Editing a minibinder against a small auxin-up RNA protein

The target is a small auxin-up RNA protein from Pentapetalae, or possibly one domain of it: MGAFRLQTLVANAKQLIKHNNKHQRDVPKGHLAVYVGEIQRKRFVVPLSYLNQPLFQDLLRRSEEEYGFNHPMGGLTIPCCEEAFVRLTSQLHVS

The starting binder has 63 residues: PPSLDERIEIAEKKIMKYLEENPDVKKFEAEEIINLMLSLSKKTKDKKLVLFIFNFIYQLIQQ

The target site includes the nonpolar Leu48, Leu51 and Leu60 in helices, Leu32 and Leu76 in strands, and Phe69 in a loop. The target also offers a loop-to-strand stretch from Lys29 to His31, and the polar helix residues Asn52, Gln57, Arg61 and Glu64. All structures and outcomes here are computed, not measured.

Every edit is to the binder. Each design is built on and compared with the reference, the best design so far, which begins as the starting sequence.

1. Problem: What does Gln63→Phe do at the binder's end? Solution: Predicted affinity falls sharply. Gln63 rests against target Gln24, whereas the phenylalanine design cannot be placed reliably. An aromatic ring may suit this polar neighbour poorly.

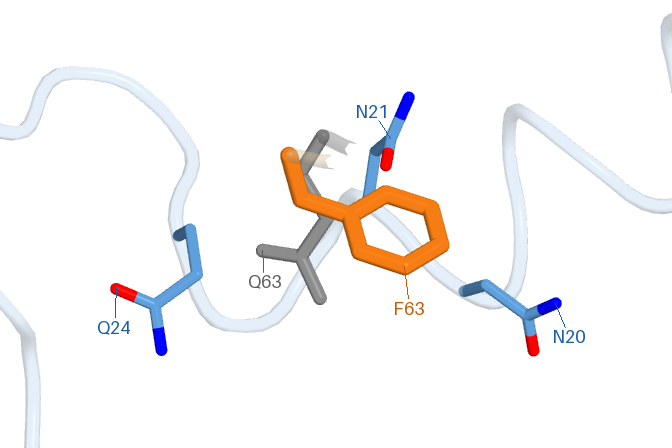
Gln63→Phe is overlaid on the earlier pose near target Asn20, Asn21 and Gln24, with the old side chain gray, the new one orange and target residues blue. Here and below, any dashes link polar atoms that lie close in one sampled model; the discussion ignores those that don't recur across predictions.

2. Problem: How do Lys27→Arg and Lys48→Arg fare together? Solution: The design scores above the reference and replaces it. Loop residue 27 keeps its backbone hydrogen bond to target Gly30 and adds one to the backbone of target Gln24. In helix 3, residue 48, previously without a steady partner, forms a salt bridge with target Glu64. Arginine's broad, hydrogen-bonding tip could help at either position.

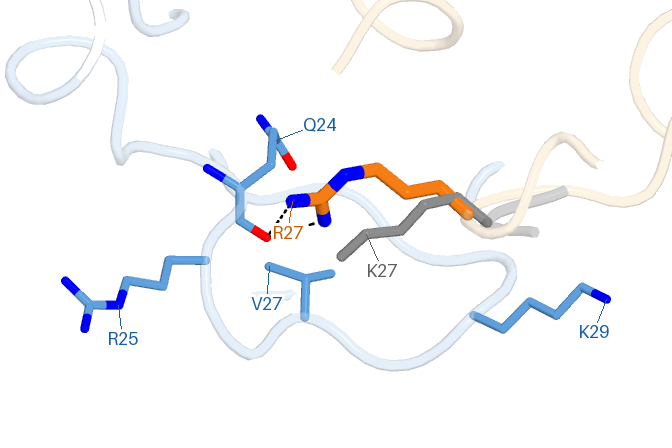
Lys27→Arg is shown with target Gln24, Arg25, Val27 and Lys29.

3. Problem: What follows from Arg27→Ala and Asp46→Pro? Solution: The design scores far below the reference, with no dependable pose. Alanine lacks the reach of Arg27 toward target Gln24, and proline cannot replace the salt bridge from loop residue Asp46 to target Arg61. Either loss might be responsible.

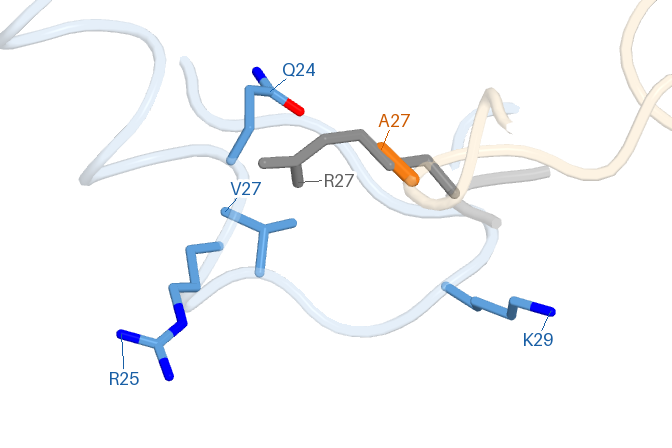
Arg27→Ala is shown with target Gln24, Arg25, Val27 and Lys29.

4. Problem: What is the effect of Glu29→Phe with Asn55→Gln? Solution: Predicted affinity is much lower, and the binder's placement is uncertain. Loop residue Glu29 pairs with target Lys29, while Asn55 in helix 3 only grazes target Phe69. Losing the charge pair is a plausible cause, though neither edit is tested alone.

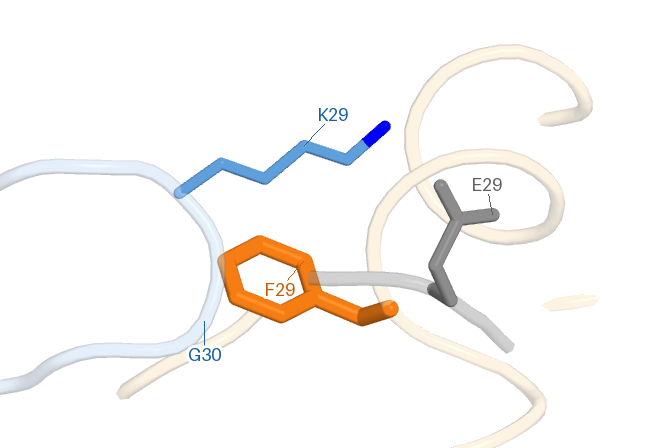
Glu29→Phe is overlaid on the earlier pose beside target Lys29 and Gly30.

5. Problem: How does Ile57→Tyr in helix 3 fare? Solution: It is predicted to destabilize the complex greatly. Ile57 hardly reaches target Leu51, and no reliable pose emerges with tyrosine. The ring may be too bulky, but so slight a contact does not explain the result.

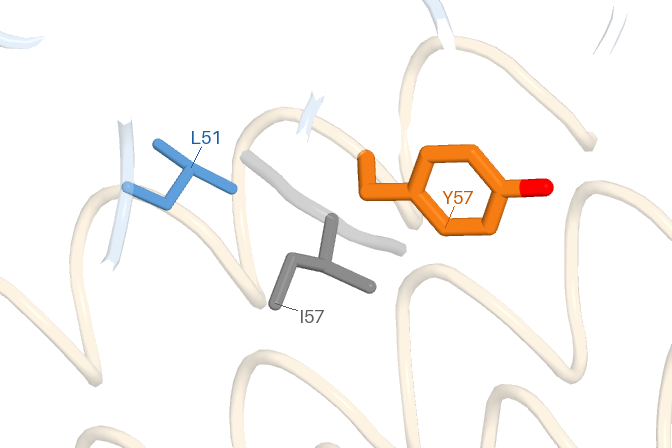
Ile57→Tyr appears beside target Leu51.

6. Problem: What happens with Leu40→Lys and Leu49→Ile? Solution: Predicted affinity falls steeply, and no trustworthy pose remains. Binder Leu40 skims target Leu51, Asn52 and Gln57, while binder Leu49 sits against target Gln57, Leu60 and Arg61. A new charge in helix 2 or altered branching in helix 3 could upset this fit.

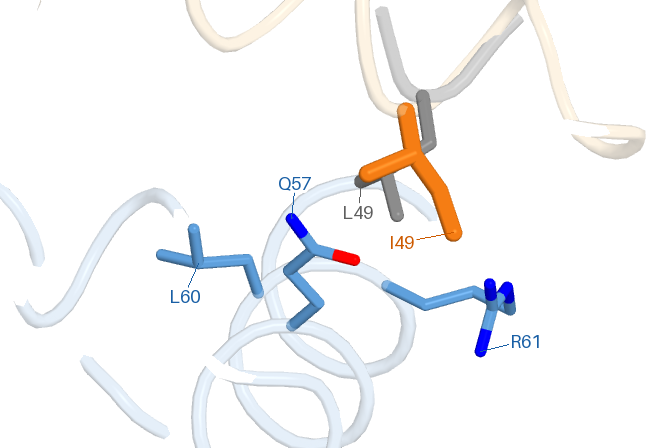
Leu49→Ile is overlaid on the earlier pose among target Gln57, Leu60 and Arg61.

7. Problem: What does Leu60→Glu do in helix 3? Solution: Predicted affinity rises, and this design becomes the reference. The leucine lies against target Gln24 and Leu32, whereas the glutamate hydrogen-bonds to that glutamine. Binder Phe56 also gains contact with target Gly75. A long polar side chain may suit this partly polar spot.

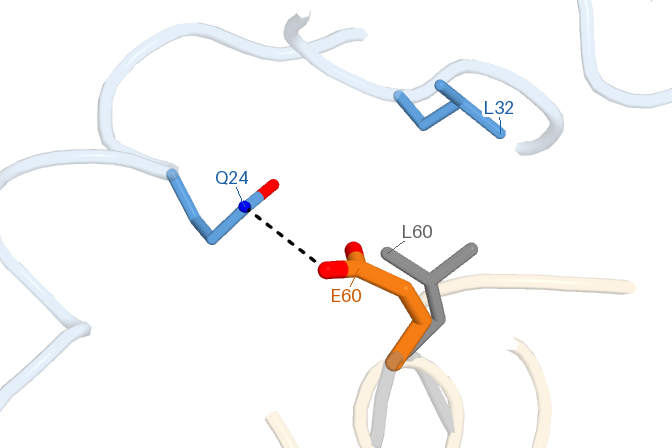
Leu60→Glu is shown near target Gln24 and Leu32, with the old binder overlaid on the new pose.

8. Problem: How do Leu40→Ile and Phe56→Ile fare? Solution: The design is predicted to bind more tightly, so both edits are carried forward. Residue 40 trades several glancing contacts for firmer packing against target Asn52. Phe56 meets target Leu32, Leu51, Gly75 and Leu76, of which Ile56 keeps only Leu76. The binder shifts, however: its Ile53 reaches target Gln57, its Gln59 hydrogen-bonds to target Asn70, and its Glu60 now rests on target Leu32. The gain may come from this reseating, which cannot be assigned to either edit.

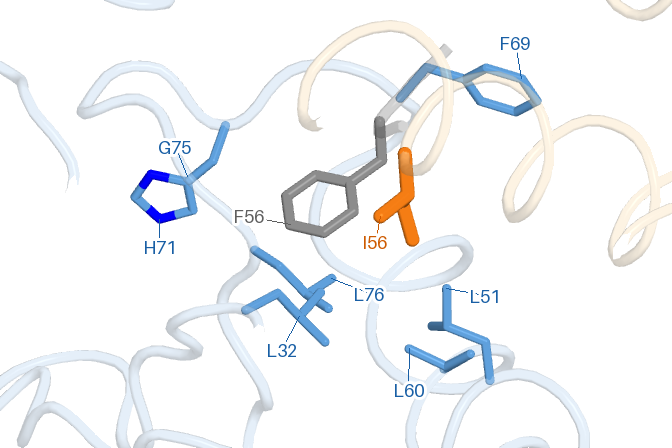
Phe56→Ile appears among target residues including Leu32, Leu51, Gly75 and Leu76.

9. Problem: What comes of Arg27→Trp with Phe28→Tyr? Solution: The design scores below the reference. There, Arg27 hydrogen-bonds to the backbone of target Gly30 and His31, and Phe28 nestles against both and target Leu48. Neither replacement holds a steady contact, and the shifted binder loses its salt bridge to target Lys29. The loop seems unable to accommodate one or both new rings.

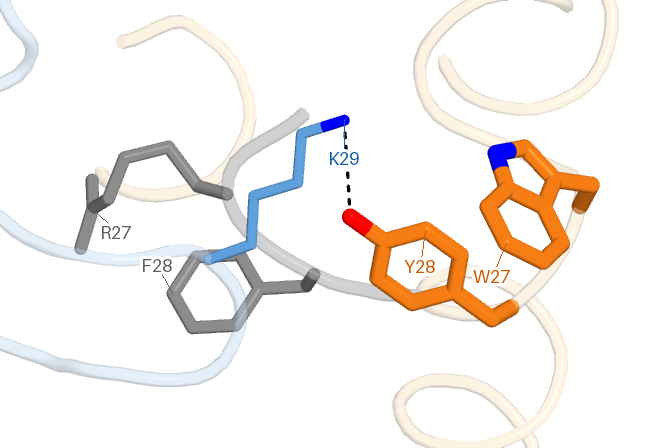
Arg27→Trp and Phe28→Tyr are shown near target Lys29, with the old binder overlaid on the new pose.

10. Problem: What does Ile40→Thr do? Solution: Predicted affinity is far lower. Ile40 presses against target Asn52, but the threonine design finds no convincing placement. Threonine branches as isoleucine does yet is smaller and polar, suggesting that this position needs the nonpolar bulk of isoleucine or leucine.

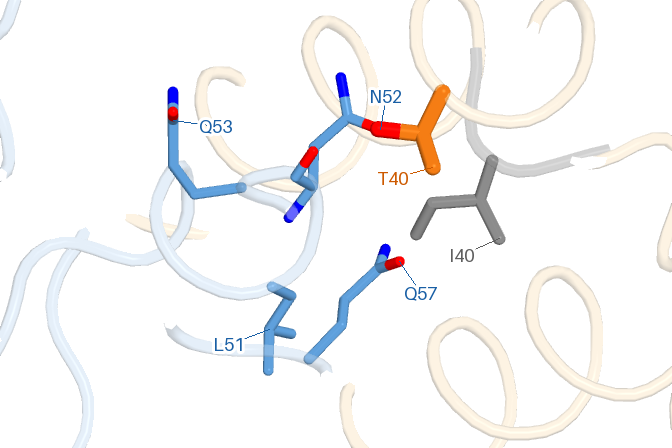
Ile40→Thr is overlaid on the earlier pose near target Leu51, Asn52, Gln53 and Gln57.

11. Problem: How does Leu36→Ala in helix 2 fare? Solution: The design is predicted to bind more weakly. Leu36 covers target Leu48, Leu51 and Asn52, while alanine merely brushes the first and last. Binder Ile33 and Ile57 pick up contacts with those leucines, apparently too little to compensate, and the hydrogen bond to target Asn70 is lost.

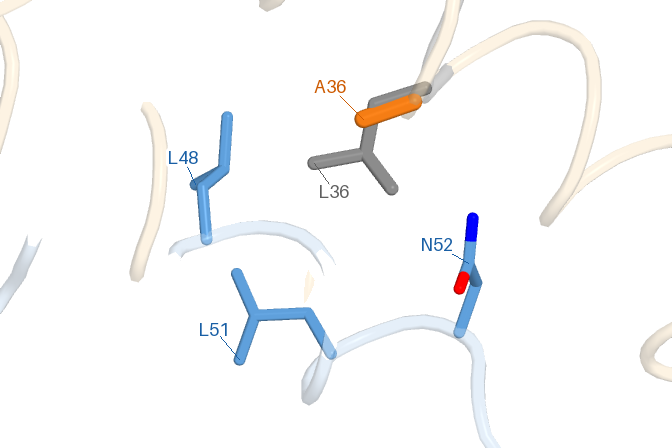
Leu36→Ala appears with target Leu48, Leu51 and Asn52.

12. Problem: What follows from Lys26→Leu and Glu60→Asp? Solution: Predicted affinity falls. As the pose shifts, loop residue 26 moves from the fringe of target Lys29 onto target Asn20. Aspartate scarcely reaches target Leu32, where the longer glutamate rests. The binder's loop also loses contacts with target Lys29, Gly30 and His31, and either edit could be the cause.

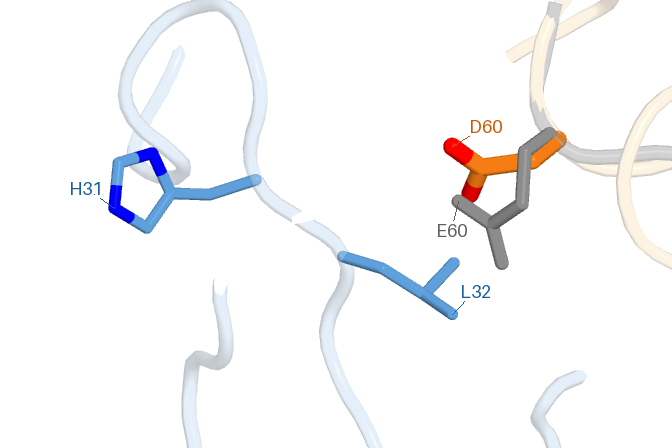
Glu60→Asp is shown near target His31 and Leu32, with the old binder overlaid on the new pose.

13. Problem: What is the effect of Phe28→Met? Solution: The design scores far below the reference. Methionine keeps none of the ring's contacts with target Gly30, His31 and Leu48. The binder moves, its Arg27 loses its hydrogen bonds, and its Glu32 leaves target Leu48. Being nonpolar seems insufficient here: the flat, rigid phenyl ring probably anchors the whole loop.

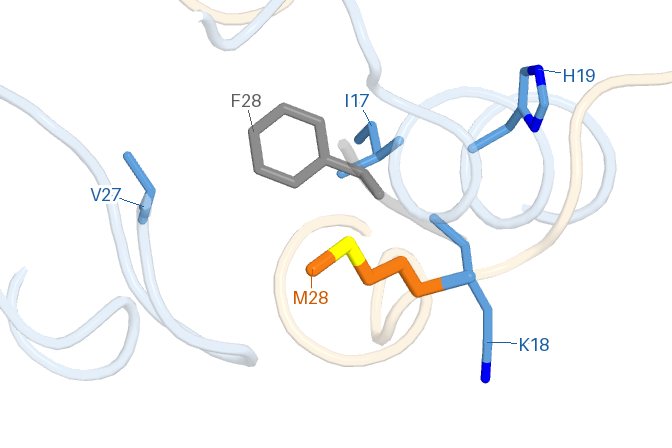
Phe28→Met is shown with target Ile17, Lys18, His19 and Val27, with the old binder overlaid on the new pose.

14. Problem: How do Phe28→Ser and Ile33→Phe fare? Solution: Together they are predicted to destabilize the complex severely. In helix 2, Phe33 leans on target Leu48, which Ile33 only skirts, but Ser28 has no lasting contact. The pose shifts and binder Arg27 and Glu32 again lose their partners, suggesting that a nearby ring cannot stand in for Phe28.

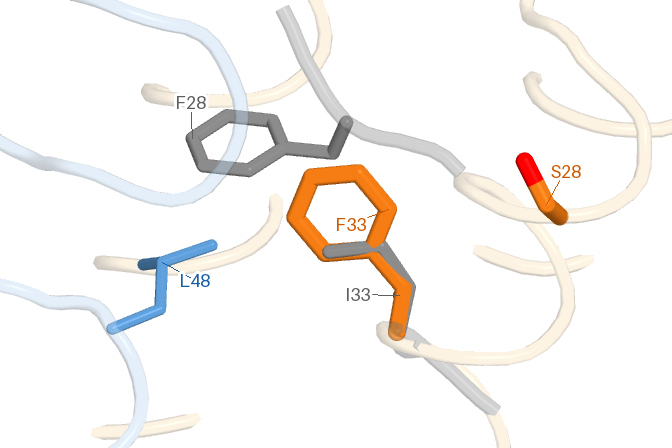
Phe28→Ser and Ile33→Phe are shown near target Leu48, with the old binder overlaid on the new pose.

15. Problem: What happens with Gln59→His and Glu60→Leu? Solution: Predicted affinity is much lower. Residue 59 exchanges its hydrogen bond to target Asn70 for contact with target Ile17, and residue 60 leaves target Leu32 for faint contacts elsewhere. Binder Asn55 also comes off target Phe69 in the altered pose. This fits the preference for glutamate in design 7, although histidine may contribute.

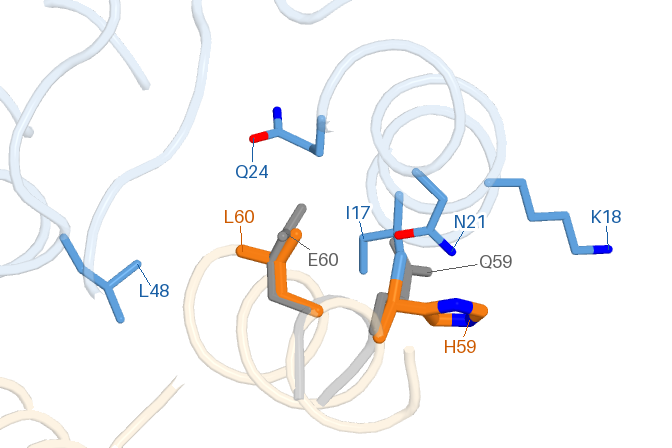
Gln59→His and Glu60→Leu are shown near target Ile17, Asn21, Gln24 and Leu48, with the old binder overlaid on the new pose.

16. Problem: What do Thr44→Ser and Phe52→Met do? Solution: The design is predicted to bind far more weakly. Loop residue 44 loses its hydrogen bond to target Gln57. In helix 3, Met52 retains the ring's contacts with target Leu60, Glu64 and Phe69 but misses target Ser63 and Leu76. Either loss could matter.

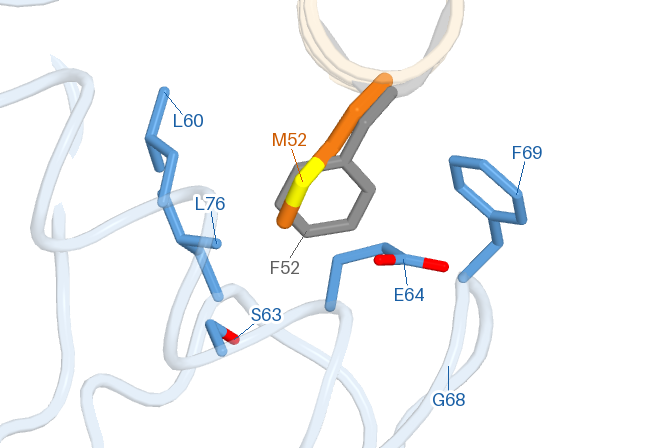
Phe52→Met appears among target Leu60, Ser63, Glu64, Phe69 and Leu76.

17. Problem: What comes of Lys17→Arg with Lys43→Tyr? Solution: The design scores far below the reference and has no reliable placement. Lys17 in the binder's helix 1 makes no steady target contact, and Lys43 in helix 2 only grazes target Asn52. The contacts leave this result unexplained.

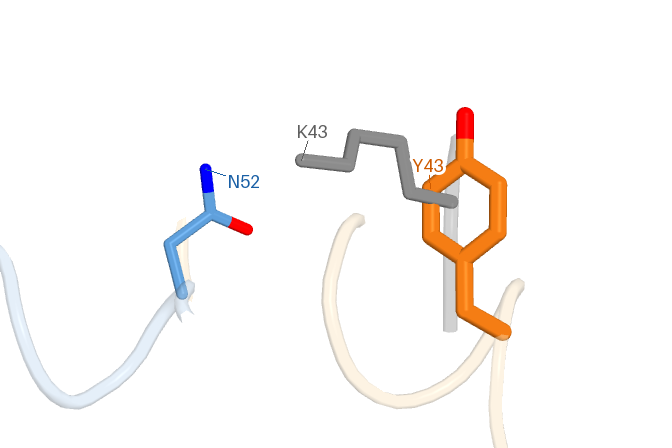
Lys43→Tyr is overlaid on the earlier pose beside target Asn52.

18. Problem: How do Arg27→Gly and Ser39→Lys fare? Solution: Predicted affinity falls a long way. Residue 27 loses its hydrogen bonds to target Gly30 and His31, residue 39 in helix 2 loses its own to target Asn52, and the binder shifts. Glycine may loosen the loop, and lysine may be too long for serine's role.

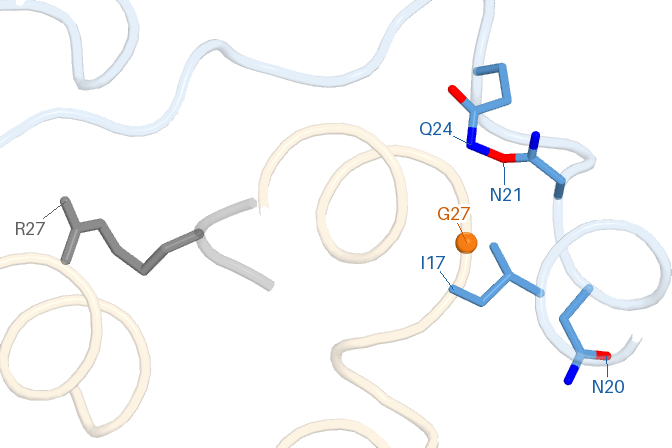
Arg27→Gly is shown with target Ile17, Asn20, Asn21 and Gln24, with the old binder overlaid on the new pose.

19. Problem: What does Phe52→His do? Solution: It is predicted to destabilize the complex strongly. Like methionine, histidine keeps target Leu60, Glu64 and Phe69 but loses target Ser63 and Leu76. The pose changes, and binder Asn55 parts from target Phe69. This largely nonpolar patch appears to need both phenylalanine's size and its hydrophobicity.

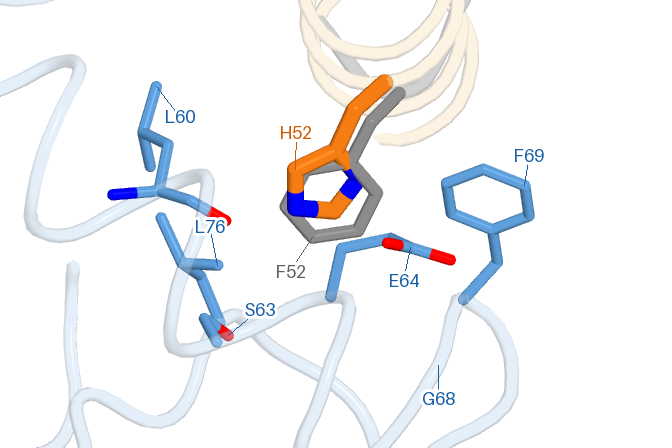
Phe52→His appears among target Leu60, Ser63, Glu64, Phe69 and Leu76.

The best overall is design 8, which scores far above the start and has a confidently predicted interface. It carries Lys27→Arg, Leu40→Ile, Lys48→Arg, Phe56→Ile and Leu60→Glu.

Its sequence is: PPSLDERIEIAEKKIMKYLEENPDVKRFEAEEIINLMLSISKKTKDKRLVLFIFNIIYQEIQQ

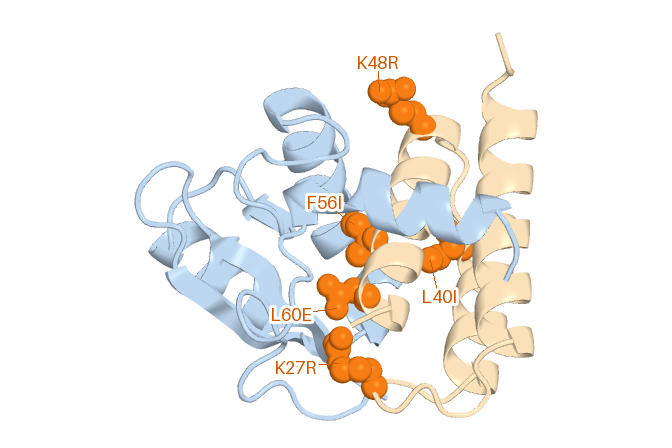
The final complex shows the target in pale blue and the binder in pale orange, with side chains that differ from the start as orange spheres.

Against this target, the predictions favor a binder anchored by Phe28, against target Gly30, His31 and Leu48, and by Phe52, against target Leu60, Phe69 and Leu76. They also favor nonpolar bulk at binder positions 36 and 40, near target Asn52, and glutamate over leucine at binder position 60. Single edits support each of these preferences.

Paired edits give less certain support to binder Arg27 and Ile56, to salt bridges from binder Glu29, Asp46 and Arg48 to target Lys29, Arg61 and Glu64, and to hydrogen bonds from binder Ser39, Thr44 and Gln59 to target Asn52, Gln57 and Asn70. Within the binder, the predictions disfavor replacing either anchoring phenylalanine, shrinking Leu36, making position 40 polar, or placing an aromatic ring at position 57 or 63.